# Editing a minibinder against a bacterial molybdopterin oxidoreductase

The target was a bacterial molybdopterin oxidoreductase.

Target sequence: METPRFIQGVYSFEGQGLEQPVPLRPAVGYTVPRDKRAQLIYLRAGNSTSELIYLLLKRDGHPMRYFPIGAKAAIHVPLVIVEDIHPESVIELCVGAPEGARGLATIDIGLAEI

Starting binder sequence: SYEELRRIFEELLEFAESLGDSRSAKNAQRFIEIVLKNLQQFSEGSLVQLAKEIREILEAEKAAQAASQ

All structures and effects on binding were computed with a model, not measured.

## G45R and L50P

With G45R and L50P, the binder was predicted to bind about equally well. Pro50, in helix 3, rested on the target's Tyr66 and Pro68 as leucine had, and Arg45 reached target Ile81. The added contact brought no clear benefit, and the starting design remained the incumbent.

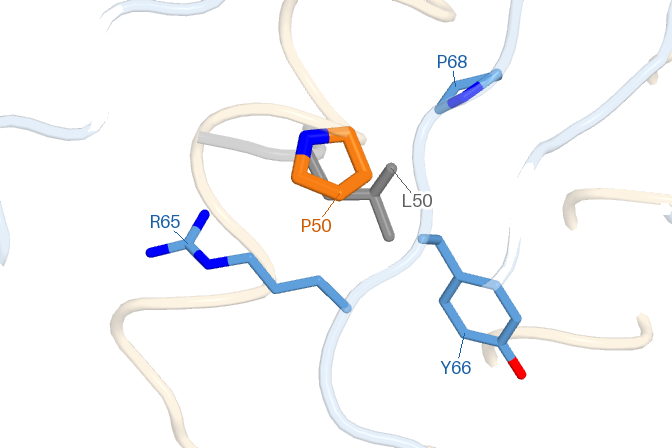
L50P near target Arg65, Tyr66 and Pro68, with the old side chain gray, the new one orange and target residues blue. Here and below, any dashes link polar atoms that lie close in one sampled model; the text follows the consensus of the predictions, so the two can differ.

## N38F and F42L

N38F and F42L rendered the binder far less potent in the prediction. The binder's loop residue Phe42 had covered a target strand from Pro63 to Tyr66, while Asn38 had grazed that tyrosine. The mutant could not be placed reliably, leaving the cause unresolved.

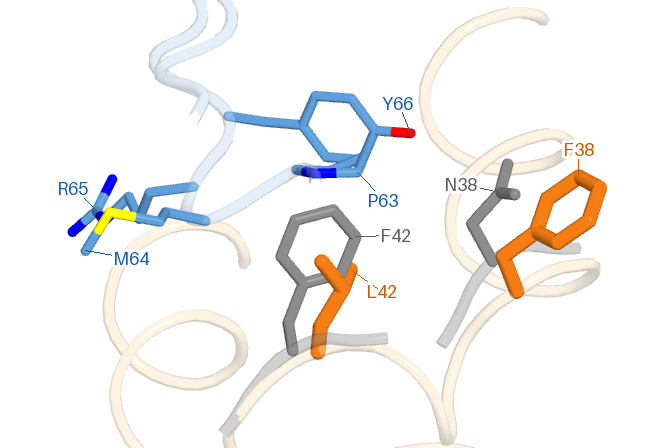
F42L and N38F laid onto the earlier pose, beside target Pro63 to Tyr66.

## R30K and L50E

For predicted binding, R30K with L50E was strongly detrimental. Lys30, in helix 2, preserved the salt bridge to target Glu19. Glu50 hydrogen-bonded to the target's Tyr66 backbone but left Pro68. Placing a charge on this largely nonpolar patch may have been costly, although neither edit was tested alone.

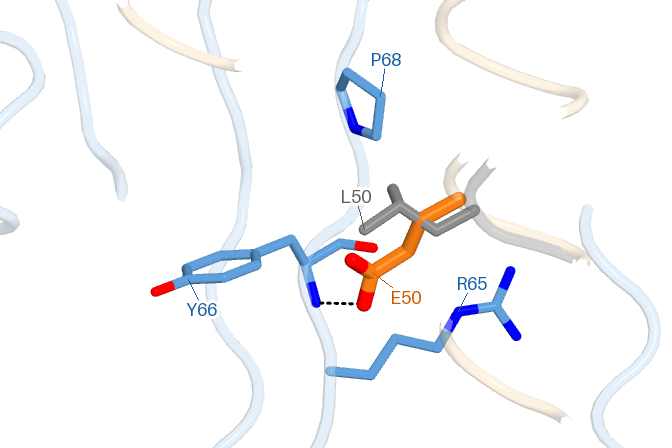
L50E with target Arg65, Tyr66 and Pro68.

## F42N and S46N

Versus the incumbent, the F42N and S46N mutant was predicted to bind about as well. Asn42 retained only Tyr66 of the target strand, while Asn46, in helix 3, settled against target Arg65, perhaps compensating. An aromatic ring at binder position 42 was thus dispensable in this pairing.

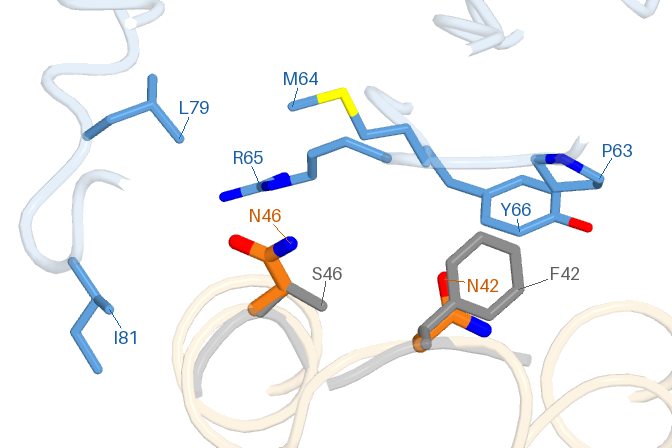
F42N and S46N with target Pro63 to Tyr66, Leu79 and Ile81.

## F42Y and Q49N

Here F42Y and Q49N sharply lowered predicted binding. One edit added a hydroxyl to the loop's aromatic ring, and the other shortened a helix 3 side chain that had brushed target Arg65. No dependable arrangement emerged to explain the loss.

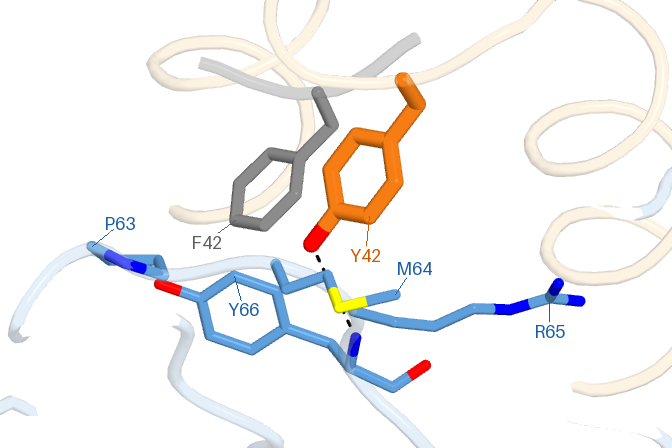
F42Y beside target Pro63 to Tyr66.

## Q41I and S46Y

The binder received Q41I and S46Y, and the predicted outcome was a steep decline. Ile41, like glutamine, only skimmed target Pro63, while the bulky Tyr46 leaned on target Arg65. These contacts did not explain the drop.

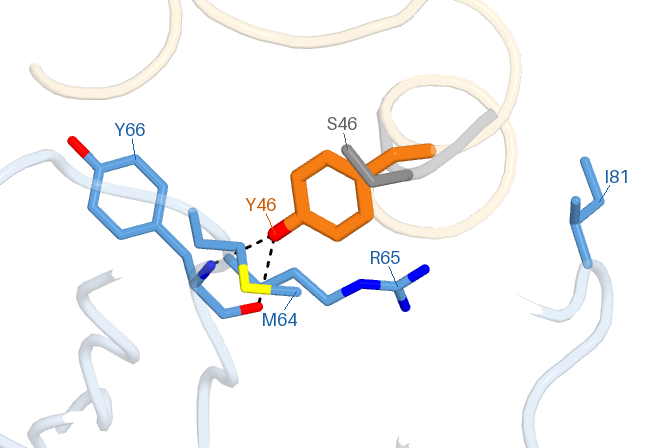
S46Y with target Met64, Arg65, Tyr66 and Ile81.

## F42E and I54L

With F42E and I54L, the binder was expected to bind far worse. Glu42 stayed against target Arg65 and Tyr66 but lost Pro63 and Met64, while Leu54, in helix 3, met target Pro68. The glutamate formed no salt bridge, so it may have shed water without adequate compensation.

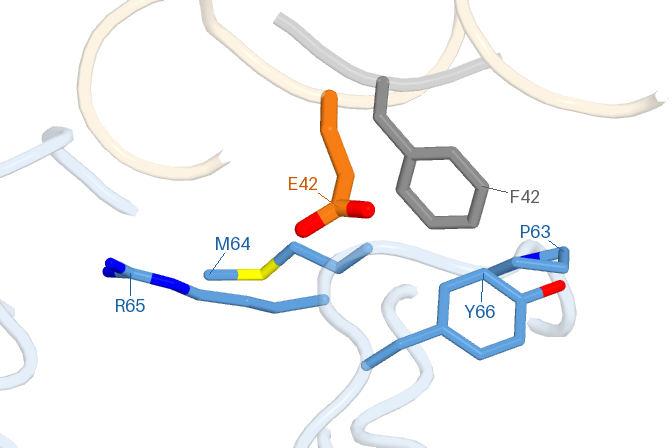
F42E beside target Pro63 to Tyr66.

## F31M and F42K

F31M and F42K left the modelled binder much less potent. Phe31, in helix 2, had lain against target Tyr54, Tyr66 and Pro68. The edits removed two interface rings and put a positive charge at a position that had faced target Arg65. Either could have mattered, but the mutant's placement was uncertain.

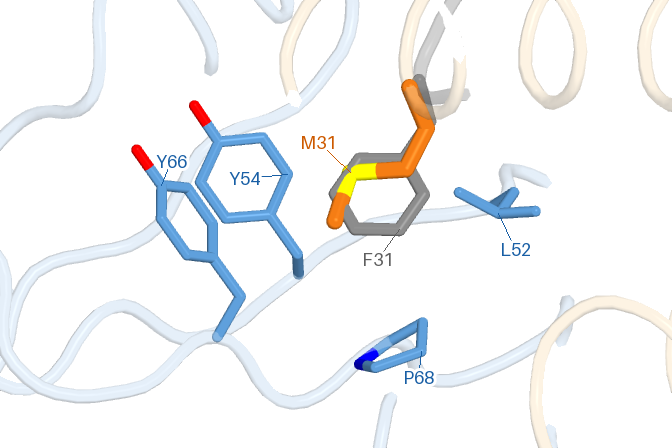
F31M with target Leu52, Tyr54, Tyr66 and Pro68.

## F31M and I57V

For computed binding, F31M with I57V was roughly neutral. Met31 kept the ring's target partners, and Val57, in helix 3, still reached target Leu52 and Pro68. Both replacements were hydrophobic, which probably preserved the fit. The starting design stayed the incumbent.

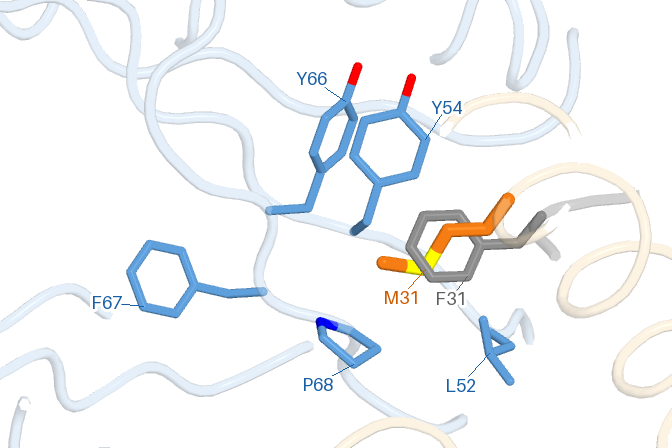
F31M with target Leu52, Tyr54 and Tyr66 to Pro68.

## A28W and E53W

Against the incumbent, the A28W and E53W mutant was predicted to bind worse. At two formerly marginal positions, Trp28 now met target Leu52 and Pro68, and Trp53 spread over target Phe67, Pro68, Ile75 and Val77. However, binder Ile57 lost both its partners, suggesting that the large rings displaced existing packing.

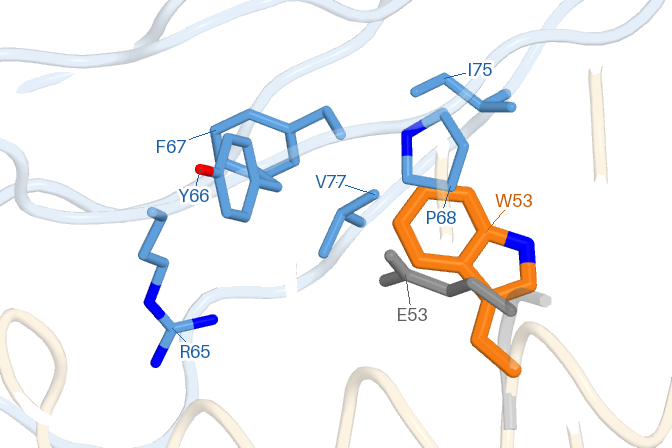
E53W with target Arg65 to Pro68, Ile75 and Val77.

## F31M and F42Y

Here F31M and F42Y greatly reduced predicted binding, and no trustworthy complex emerged. Methionine had been tolerated at binder position 31, whereas both mutants carrying Tyr42 fared badly. This cast suspicion on the added hydroxyl without isolating it.

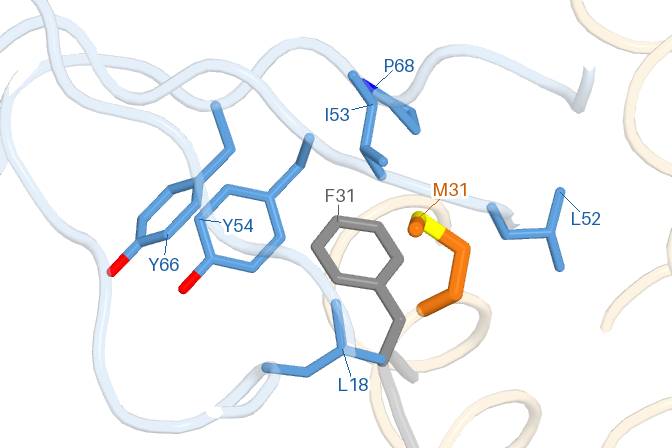
F31M with target Leu18, Leu52 to Tyr54, Tyr66 and Pro68.

## A28V and I34A

Helix 2 received A28V and I34A, and the computed result was a large decline. Ile34 had rested on the target's loop residues Leu18 and Glu19, and Ala28 had grazed target Leu52. Lost hydrophobic cover or valine's poorer fit in a helix might have been responsible, but the binding geometry was too uncertain to tell.

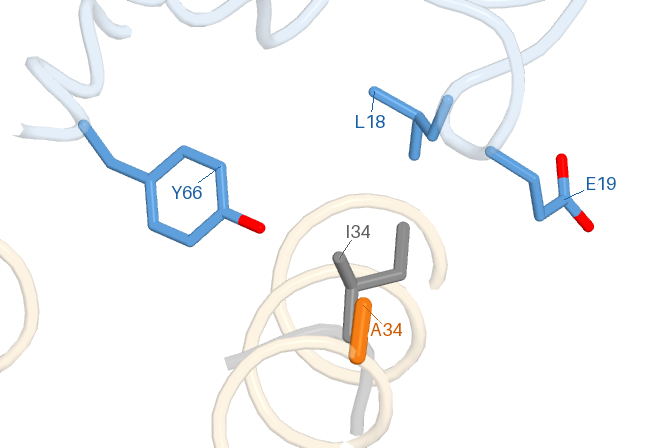
I34A laid onto the earlier pose, near target Leu18, Glu19 and Tyr66.

## F31M and S43E

Once F31M and S43E were made, the binder was predicted to bind better. It shifted on the target, and Met31 left target Tyr66 and Pro68 to nestle among Leu18, Leu52, Ile53 and Tyr54, plausibly a good setting for a flexible nonpolar chain. Glu43, in the loop, made slight contact with target Arg65, where serine had no steady partner.

Binder Arg23 also gained a hydrogen bond to the target's Glu99 backbone, while binder Asn27 traded target Leu18 and Glu51 for Pro98. Since F31M had brought no gain in other pairings, it could not take sole credit. This mutant became the incumbent.

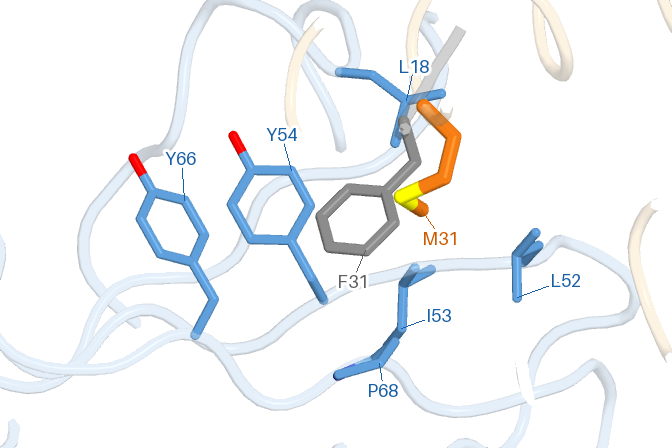
F31M with target Leu18, Leu52 to Tyr54, Tyr66 and Pro68.

## R23L and E43H

R23L and E43H rendered the binder less potent in the model. Leu23, in helix 2, lost both the salt bridge to target Glu51 and the hydrogen bond to the Glu99 backbone. That loss probably outweighed the contact His43 made with target Val77.

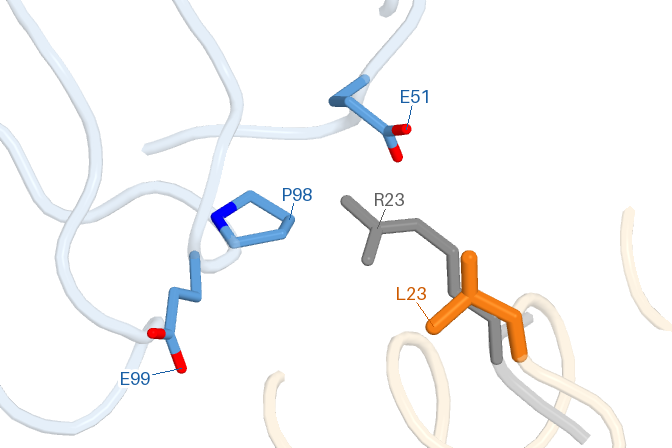
R23L near target Glu51, Pro98 and Glu99.

## N38I and F42I

For predicted binding, N38I with F42I was severely detrimental. Ile38 still touched target Tyr66 but could not supply asparagine's hydrogen bond to it. Phe42 had spanned target Tyr66 and Pro68 in the shifted pose, whereas Ile42 reached only the proline. A loosened hold on the tyrosine was a likely cause.

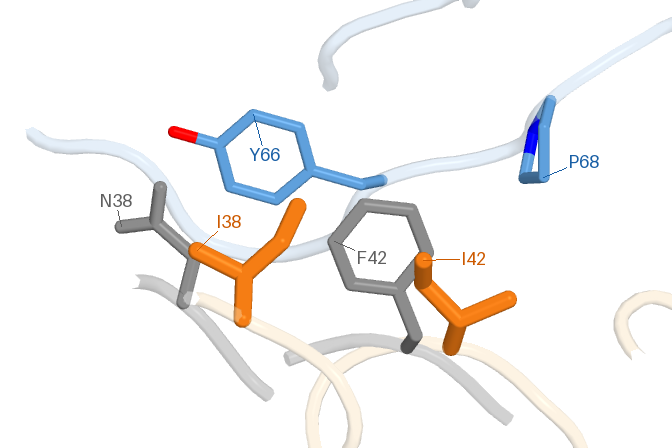
F42I and N38I with target Tyr66 and Pro68.

## L13G and E43M

Compared with the incumbent, the L13G and E43M mutant was expected to bind similarly. Position 13, in helix 1, had no lasting target contact before or after. Met43 lay across target Arg65, Val77 and Leu79, though glycine's tendency to destabilize helices may have offset any benefit. Neither edit was kept.

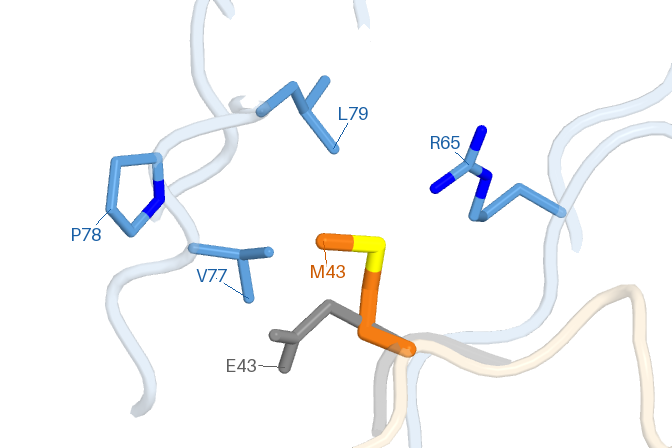
E43M with target Arg65 and Val77 to Leu79.

## Q41L and I54L

Here Q41L and I54L raised predicted binding. Leu41, at the end of helix 2, exchanged a hydrogen bond to the target's Pro63 backbone for packing against Pro63 and Met64. It retained its contact and backbone-to-backbone hydrogen bond with target Tyr66. Leu54 pressed on target Leu52, which isoleucine had scarcely reached. Closer nonpolar fit at either site could have explained the gain, and both edits entered the incumbent.

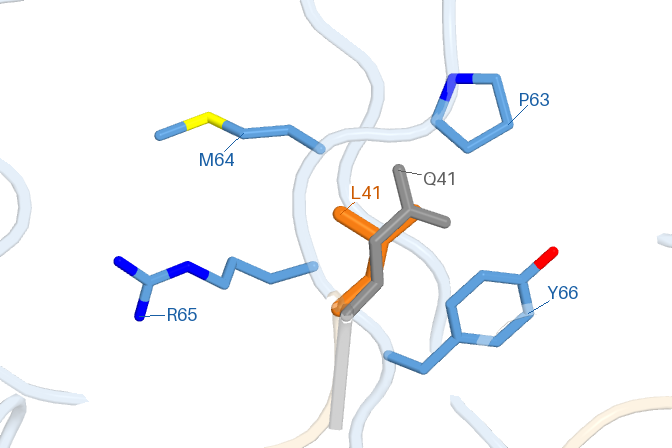
Q41L beside target Pro63 to Tyr66.

## S46A and E53D

Helix 3 received S46A and E53D, and the predicted outcome was essentially no change. Ala46 sat on target Pro68 as serine had, suggesting that the hydroxyl mattered little, and Asp53 remained at the fringe of target Leu52 and Gly70. Binder Glu43 lost its salt bridge to target Arg65 and its contact with Val77 at no evident cost. The incumbent stood.

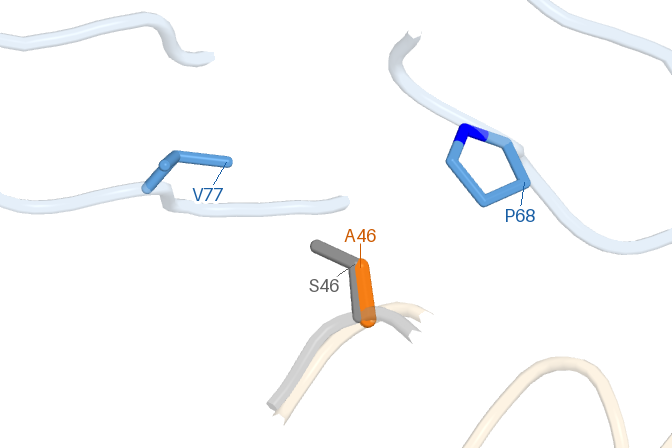
S46A near target Pro68 and Val77.

## The final design and what the target wants

The best design carried F31M, Q41L, S43E and I54L. It had a confidently modelled interface and was predicted to bind better than the start.

Final sequence: SYEELRRIFEELLEFAESLGDSRSAKNAQRMIEIVLKNLQLFEEGSLVQLAKELREILEAEKAAQAASQ

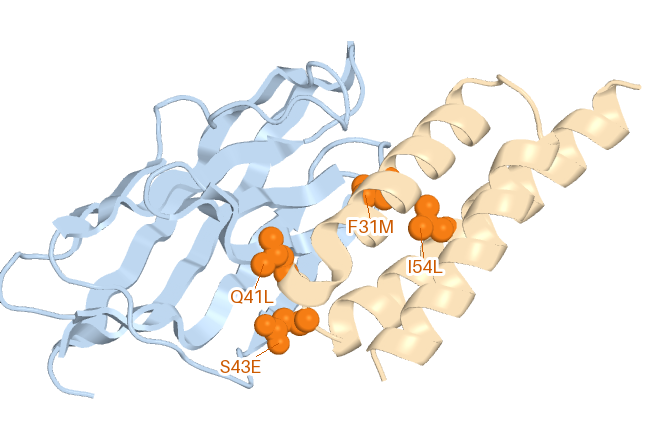
The final complex, with the target pale blue, the binder pale orange and side chains differing from the start as orange spheres.

The predictions favored a hydrophobic center of moderately sized side chains. Binder Met31 and Ile34 covered the patch around target Leu18 and Tyr54, binder Leu41 met target Pro63, Met64 and Tyr66, and binder Leu50, Leu54 and Ile57 gathered at target Leu52. They also favored arginine at binder position 23, facing target Glu51, and a hydrogen-bonding Asn38 with Phe42 against target Tyr66. Binder position 43 seemed more permissive.

Disfavored designs included those with a charge at binder position 42 or 50, tyrosine at 42 or 46, a nonpolar residue at 23 or 38, alanine at 34, or tryptophans at 28 and 53. Because edits always came in pairs, each of these cautions remained an inference. Added contacts often brought no predicted gain, especially when existing ones were lost.